The surface this binder covers on its target, transcription elongation factor GreA from Planctomycetota, is mostly helical and thick with charge. One helical stretch offers a row of acids, E17, E18, E21 and E25, with R32 further on. Another offers Y50, Q53, Q54 and F57, then R61, E64 and K68. Beside them sits a loop with more acid, D111, D113 and D116. GreA helps stalled RNA polymerase resume transcription.

Target: MHDIMPISQTGYDKLKEELSELEKEAVRVRQRVAEAREQGDLKENGEYIYGRQQLGFIEGRLAEIRGKLNFSKVIDCRQVSCDRADFGTVVTLCNLDNQQTVVYHLLGPYDADVVDNGISIKSPVGEALFGLAPGEKVEVNVPRGLIQYKLLDVKTADFS

The binder is a 63-residue minibinder, and its second and third helices do most of the touching.

Starting binder: QSPDIQLIRAKIESVERNEELQAIRKLFRYVLRRYLRAGEDDKRDYFQLGMRAYRVLRELEAQ

In silico complex, binder last:
């Protein structure tokens, strides 16, 4: 049994678009591979070798995207509660070591390039923030060391 | 070789050296889009960059 992950509508639509584009590319490449195979010298046929590499890459990526689509649940980010940091919320943090403020969108692990300041609820920072209310603090172990954050505010996203 | 391909190659090398997982995710998606939409003159070059970016991405995700 695989865990089902939340995903934004925007992230889900981006995965479907990528899937569609890759499926079309696979068709084109399969045709080129078939044409190259008919030329008869597979060991030294650069187009055949290249096409086989393309297909291996494309089909691996297709399987990955289909898995993400199958094991995700679309959640409307505009409808999530914002009383605590949760999937689909926008959080404002203070780094207590340097007093700098940062803003993140909490999104699912499959939400790619939905917004510039998106972080996954499965990242170290995302996991540490999950369930916190404004005013609460958390310490996060990141590659650069320990960072202590204070959650200043939680808001609902303005997109789905 | 186009300037865009040279720039992407340098960015992949920098991201690999610095082990920047989020940067390589964005870069891989960018390169994949360029590959899918490239004309015949550049398509093989974008493919090779895409494969390198994907390898770096998989290596960093495994950590």

Everything here is computed, structures and outcomes alike: the verdicts express predicted interface quality, and no experiment stands behind them. Each mutant is compared with the incumbent, the best design so far.

Take E16Q/Q22V first, on the starting binder. E16 is in helix 1 and Q22 in helix 2, and neither has a steady contact with the target. Is the pair beneficial, detrimental or neutral?

Prediction: beneficial. The mutant becomes the incumbent. Yet Q16 and V22 make no steady contact either, so the contacts leave the gain unexplained.

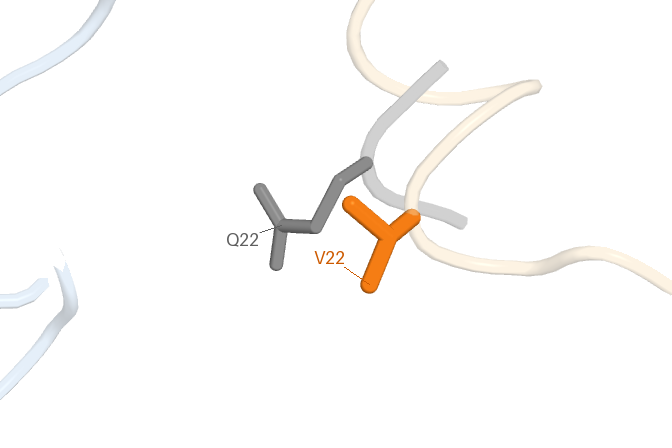
Q22V in close-up, with the old side chain in gray and the new one in orange; no target residue (these would be blue) is close enough to be drawn. These views use one predicted model apiece and draw its polar contacts as dashes; a bond that most other predictions lack is treated as absent in the text.

Next comes K26R/R58K, two swaps that each keep a positive charge. K26 in helix 2 and R58 in helix 3 both lack steady target contacts. Which binds more strongly, mutant or incumbent?

Prediction: neither; they look equivalent, and the incumbent stays. R26 only grazes the target's D113, D116 and G118, while K58 forms a salt bridge with its E64. One new bridge at the surface may simply add little.

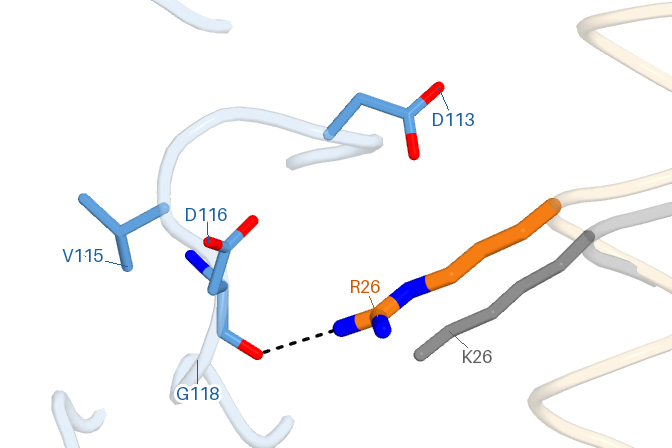
K26R beside the target's D113, V115, D116 and G118.

Now R25Q/K26R/R33K/G50L. In the incumbent, R25 and K26 touch nothing steadily, R33 forms a salt bridge with the target's D113, and G50 in helix 3 grazes its F57. Would you expect these substitutions to help?

Prediction: yes, they should help, and the mutant is the new incumbent. Q25 hydrogen-bonds to the backbone of the target's D113, R26 now bridges to D113 and D116, K33 bridges to E17 and E21, and L50 rests against F57. Positive charge near acids and a greasy side chain near an aromatic ring both make sense, but the four substitutions can't be credited separately.

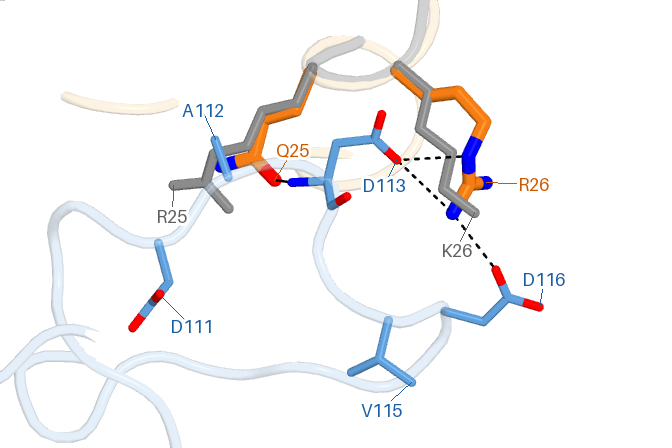
K26R and R25Q near the target's D111, A112, D113, V115 and D116, with the old binder laid onto the new pose.

Y35D/R44K turns to the middle of the interface. Y35 in helix 2 hydrogen-bonds to the target's E25 and Q54; R44 in helix 3 bridges to its E47 and lies against Y50. Does binding drop?

Prediction: yes, it drops, and by a large margin. The incumbent stays. The model can't settle on how this mutant sits, so there are no new contacts to trust. An aspartate facing the target's E25 would set negative against negative, a plausible cause, though R44K came along too.

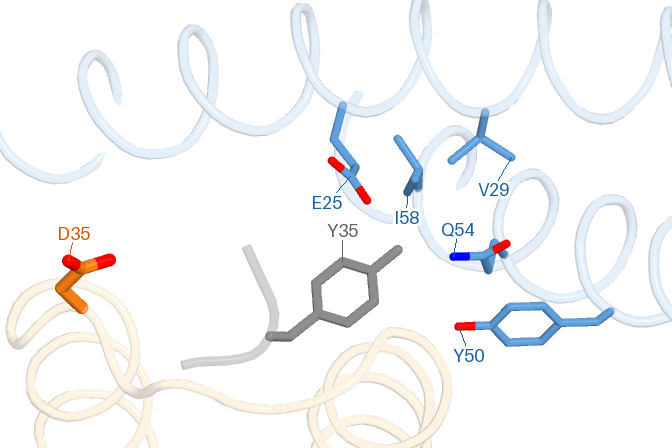
Y35D, laid onto the earlier design's pose, near the target's E25, V29, Y50, Q54 and I58.

Y35H/E61Q tries a gentler swap at the same tyrosine. E61, in helix 3, forms a salt bridge with the target's K68 but also sits near its E64, a like charge. Does the binder hold the target any differently?

Prediction: yes, it loses hold, and the incumbent stays. H35 still hydrogen-bonds to the target's Q54 but no longer reaches E25, and Q61 has no steady contact. The lost polar contacts may contribute, without showing which substitution matters more.

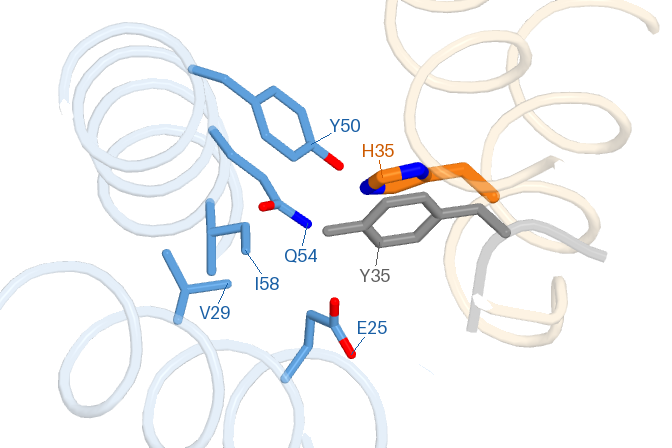
Y35H near the target's E25, V29, Y50, Q54 and I58.

K33D/L36W works further round helix 2. K33 bridges to the target's E17 and E21, while L36 lies against E21 and E25. Better binder, worse binder, or equivalent?

Prediction: worse binder; the incumbent stays. W36 rests against the same two glutamates, but D33 now sits near E21 with the same charge and both salt bridges are gone. That reversal of charge is the likelier culprit, though the pair isn't separated.

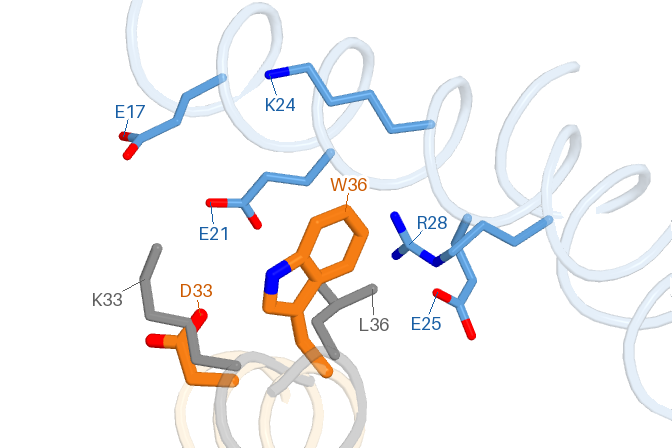
L36W and K33D near the target's E17, E21, K24, E25 and R28.

R26W/F28M/L32I/Y35F changes four helix 2 positions at once. R26 bridges to the target's D113 and D116, F28 rests against F57 and R61, L32 against E18, and Y35 hydrogen-bonds to E25 and Q54. Beneficial, detrimental or neutral?

Prediction: detrimental, strongly so, and the incumbent stays. The whole pose shifts. W26 and M28 graze where their predecessors held on, I32 moves to the target's R61, and F35 keeps contact with E25 and Q54 but without hydrogen bonds. Losing charge and polar groups on so charged a surface probably hurts, though the blame can't be divided.

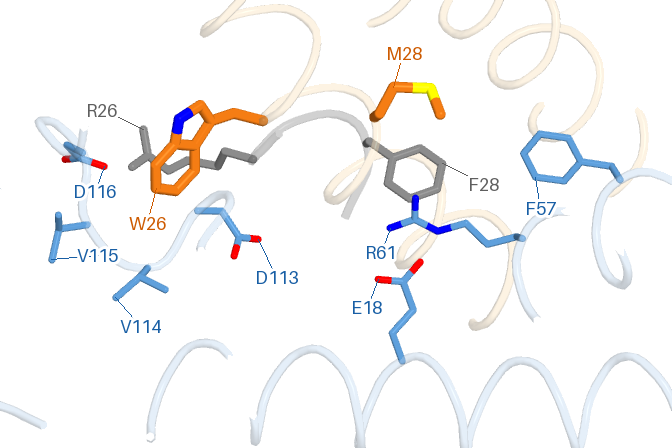
R26W and F28M near the target's E18, F57, R61, D113, V114, V115 and D116.

Y35A/F47E removes two aromatic rings. Y35 has its hydrogen bonds to the target's E25 and Q54, and F47 in helix 3 lies against Y50, Q53, Q54 and F57. Which ranks higher, mutant or incumbent?

Prediction: neither; they come out about level, and the incumbent stays. A35 only grazes the target's E25 and R28. E47 sits near E25, a like charge, but forms a salt bridge with R32, and its backbone hydrogen-bonds to Q54. Those polar contacts may offset what the rings gave up.

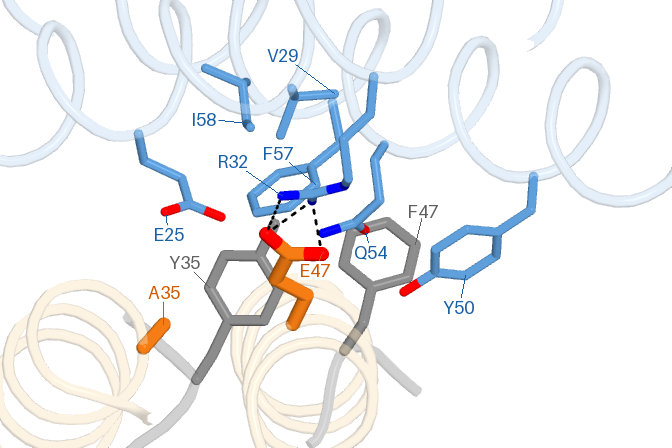
F47E and Y35A near the target's E25, V29, R32, Y50, Q54, F57 and I58.

F28Y/R58K adds a hydroxyl to one ring and trades one positive side chain for another. F28 lies against the target's F57 and R61; R58 grazes E64. Would you expect this to help the binder engage the target?

Prediction: yes, it should help, and the mutant becomes the incumbent. Y28 hydrogen-bonds to the target's E18 and R61, and K58 bridges to E64 despite R61 and K68 nearby. A ring that can also hydrogen-bond suits such charged surroundings, but R58K may share the credit.

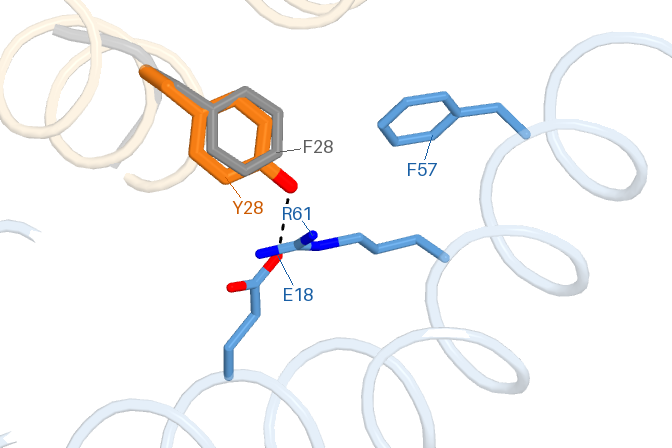
F28Y near the target's E18, F57 and R61.

E40T/Q63G touches two binder loops. E40 forms a salt bridge with the target's R32, and Q63 grazes P124. Does binding drop?

Prediction: no, it holds steady, and the incumbent stays. T40 and G63 have no steady contacts, and nothing visible replaces the lost bridge. The contacts alone don't say why its loss costs so little.

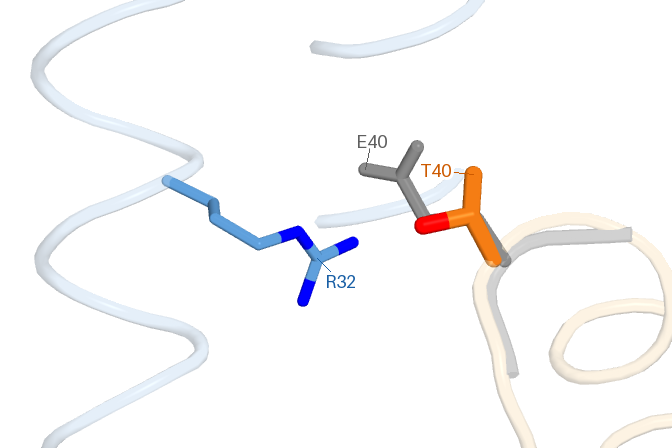
E40T near the target's R32.

R26T/L50S shortens two side chains. R26 bridges to the target's D113 and D116, and L50 rests against F57. Does the mutant hold on any differently?

Prediction: yes, it loses hold, and the incumbent stays. T26 merely grazes D113, while S50 still reaches F57. The missing positive charge beside the acidic loop is a reasonable suspect, and a small polar side chain beside F57 may not help either.

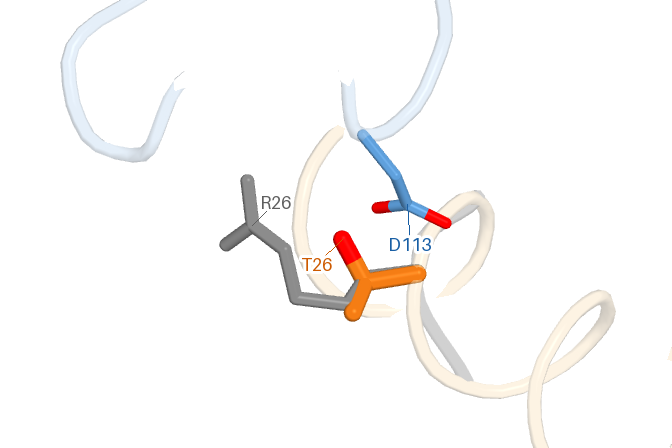
R26T near the target's D113, with the old binder laid onto the new pose.

R26H/Q48R tests the same arginine differently, along with Q48 in helix 3, which only grazes the target's Q53. Better, worse or equivalent?

Prediction: equivalent, so the incumbent stays. H26 hydrogen-bonds to the target's D113 but gives up the bridge to D116, and R48 finds no steady contact. Meanwhile the binder's R29 gains a bridge to D113. Histidine's polar ring, unlike threonine, keeps a firm hold on that acid, which may be enough.

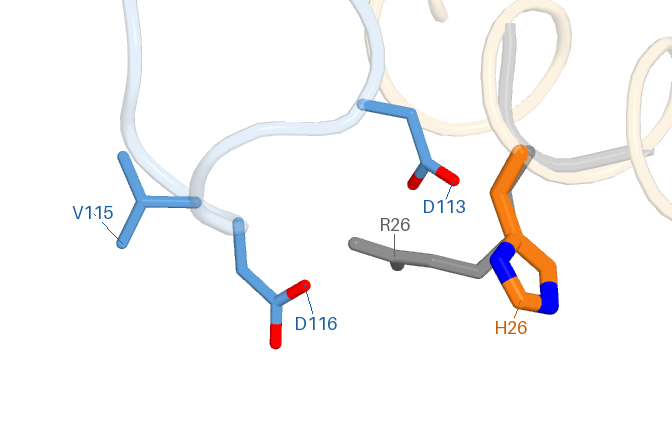
R26H near the target's D113, V115 and D116.

R29M/Q48H removes a charge from helix 2. R29 bridges to the target's E17, and Q48 again only grazes Q53. Beneficial, detrimental or neutral?

Prediction: neutral; the incumbent stays. M29 lies against the target's E18 instead, and H48 has no steady contact. With so many other positive side chains nearby, the bridge from R29 may be expendable.

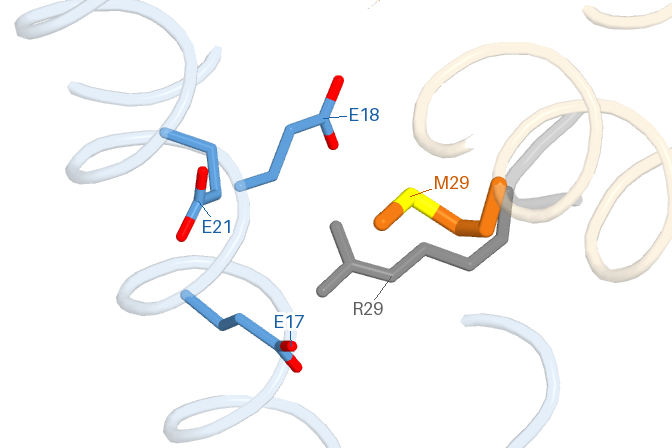
R29M near the target's E17, E18 and E21.

V22R/L32Y/Q48K/K58Y spreads four substitutions across both helices. V22 lies against the target's D116, L32 against E18, Q48 grazes Q53, and K58 bridges to E64. Which is stronger, mutant or incumbent?

Prediction: the incumbent, by a wide margin, and it stays. Y32 gains a hydrogenbond to the target's E18 and reaches L22 and F57, but R22, K48 and Y58 have no steady contacts, and the binder's R26 loses its bridge to D113. Lost charge pairing may outweigh the gain at Y32, though no single substitution can be blamed.

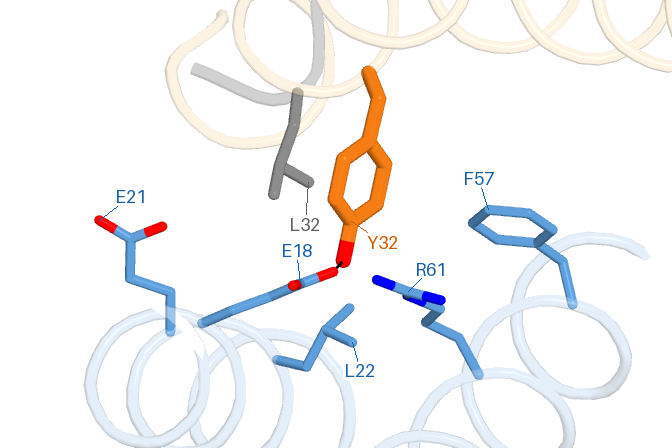
L32Y near the target's E18, E21, L22, F57 and R61.

R44A/F47L trims two helix 3 side chains. R44 bridges to the target's E47 and touches Y50; F47 covers Y50, Q53, Q54 and F57. Would you expect this to help?

Prediction: no real effect; engagement seems unchanged, and the incumbent stays. A44 still touches Y50, and L47 still covers Y50, Q53 and Q54. The binder's M51 now reaches F57. Leucine, still nonpolar, probably preserves most of the cover.

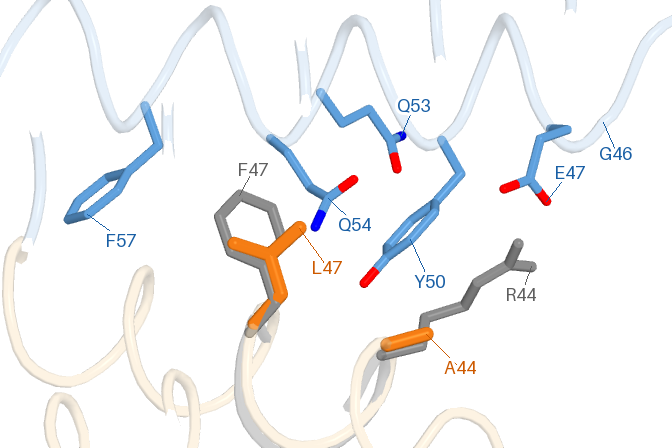
F47L and R44A near the target's G46, E47, Y50, Q53, Q54 and F57.

V22I/Y54M swaps a small greasy side chain for a larger one and an aromatic for a flexible one. V22 lies against the target's D116; Y54 in helix 3 covers F57 and R61 and hydrogen-bonds to E64. Does binding drop?

Prediction: no, it holds steady, and the incumbent stays. I22 moves over to the target's N117. M54 loses the hydrogen bond but still covers F57 and R61, and that retained nonpolar cover may be what counts.

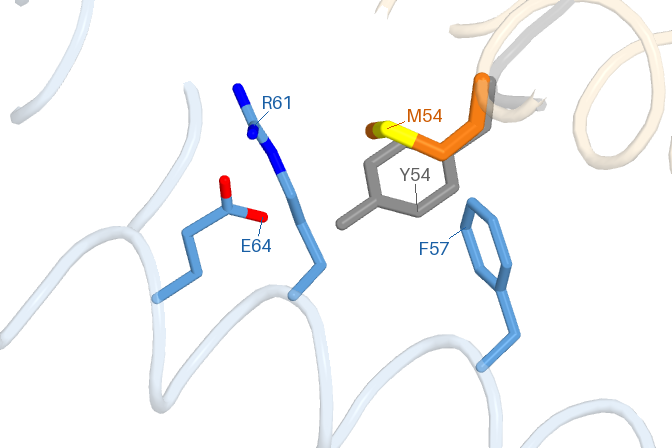
Y54M near the target's F57, R61 and E64.

L32K/Y35M/E40V/Q48F returns to the tyrosine. L32 lies against the target's E18, Y35 hydrogen-bonds to E25 and Q54, E40 bridges to R32, and Q48 grazes Q53. Does the binder hold on any differently?

Prediction: yes, it loses hold badly, and the incumbent stays. The pose shifts. K32 bridges to the target's E18 and F48 finds Y50, but M35 just grazes L22, V40 touches nothing steadily, and Q25 loses its hold on D113. Methionine can't replace the tyrosine's hydrogen bonds, a likely part of the trouble, but four substitutions moved together.

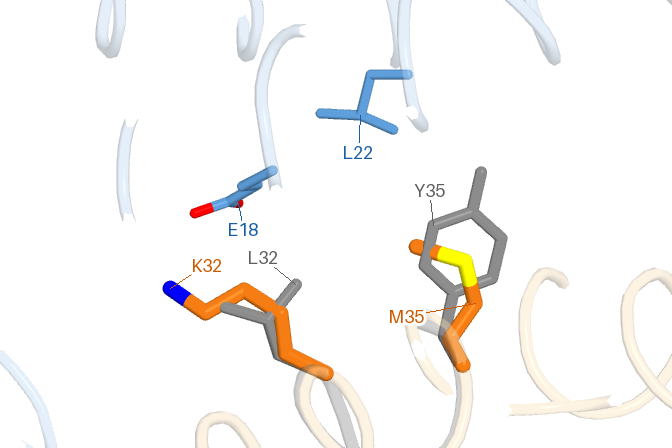
Y35M and L32K near the target's E18 and L22, with the old binder laid onto the new pose.

The best design overall is therefore the incumbent set by F28Y/R58K, predicted to be far better than the starting binder.

Final binder: QSPDIQLIRAKIESVQRNEELVAIQRLYRYVLKRYLRAGEDDKRDYFQLLMRAYRVLKELEAQ

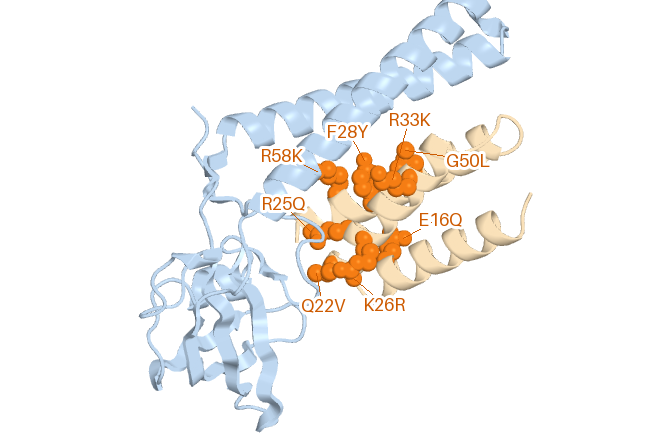
The whole final complex, with the target in pale blue, the binder in pale orange, and the side chains that differ from the start as orange spheres.

What does this target want from a binder? The predictions favor matching its acids with positive or hydrogen-bonding side chains. At position 26, arginine suits D113 and D116; histidine looks tolerable, while threonine and tryptophan appear only in losing mutants. Position 33 favors lysine facing E17 and E21, and an acid there is best avoided. Position 25 favors glutamine, which holds the loop at D113.

Two tyrosines stand out. At 28, the ring with its hydroxyl reaches E18 and R61. At 35, it reaches E25 and Q54; aspartate, histidine, phenylalanine and methionine all sit in losing mutants, though alanine breaks even alongside F47E. Around F57, the predictions favor nonpolar cover from 50 and 54, with 47 more forgiving. Leucine remains the safe choice at 32 and 36, since every replacement tried there came in a losing combination.

Positions 29, 40, 44 and 48 look more tolerant, so they are gentler places to experiment. Because substitutions nearly always traveled together, these are leanings, and single changes would be the way to firm them up.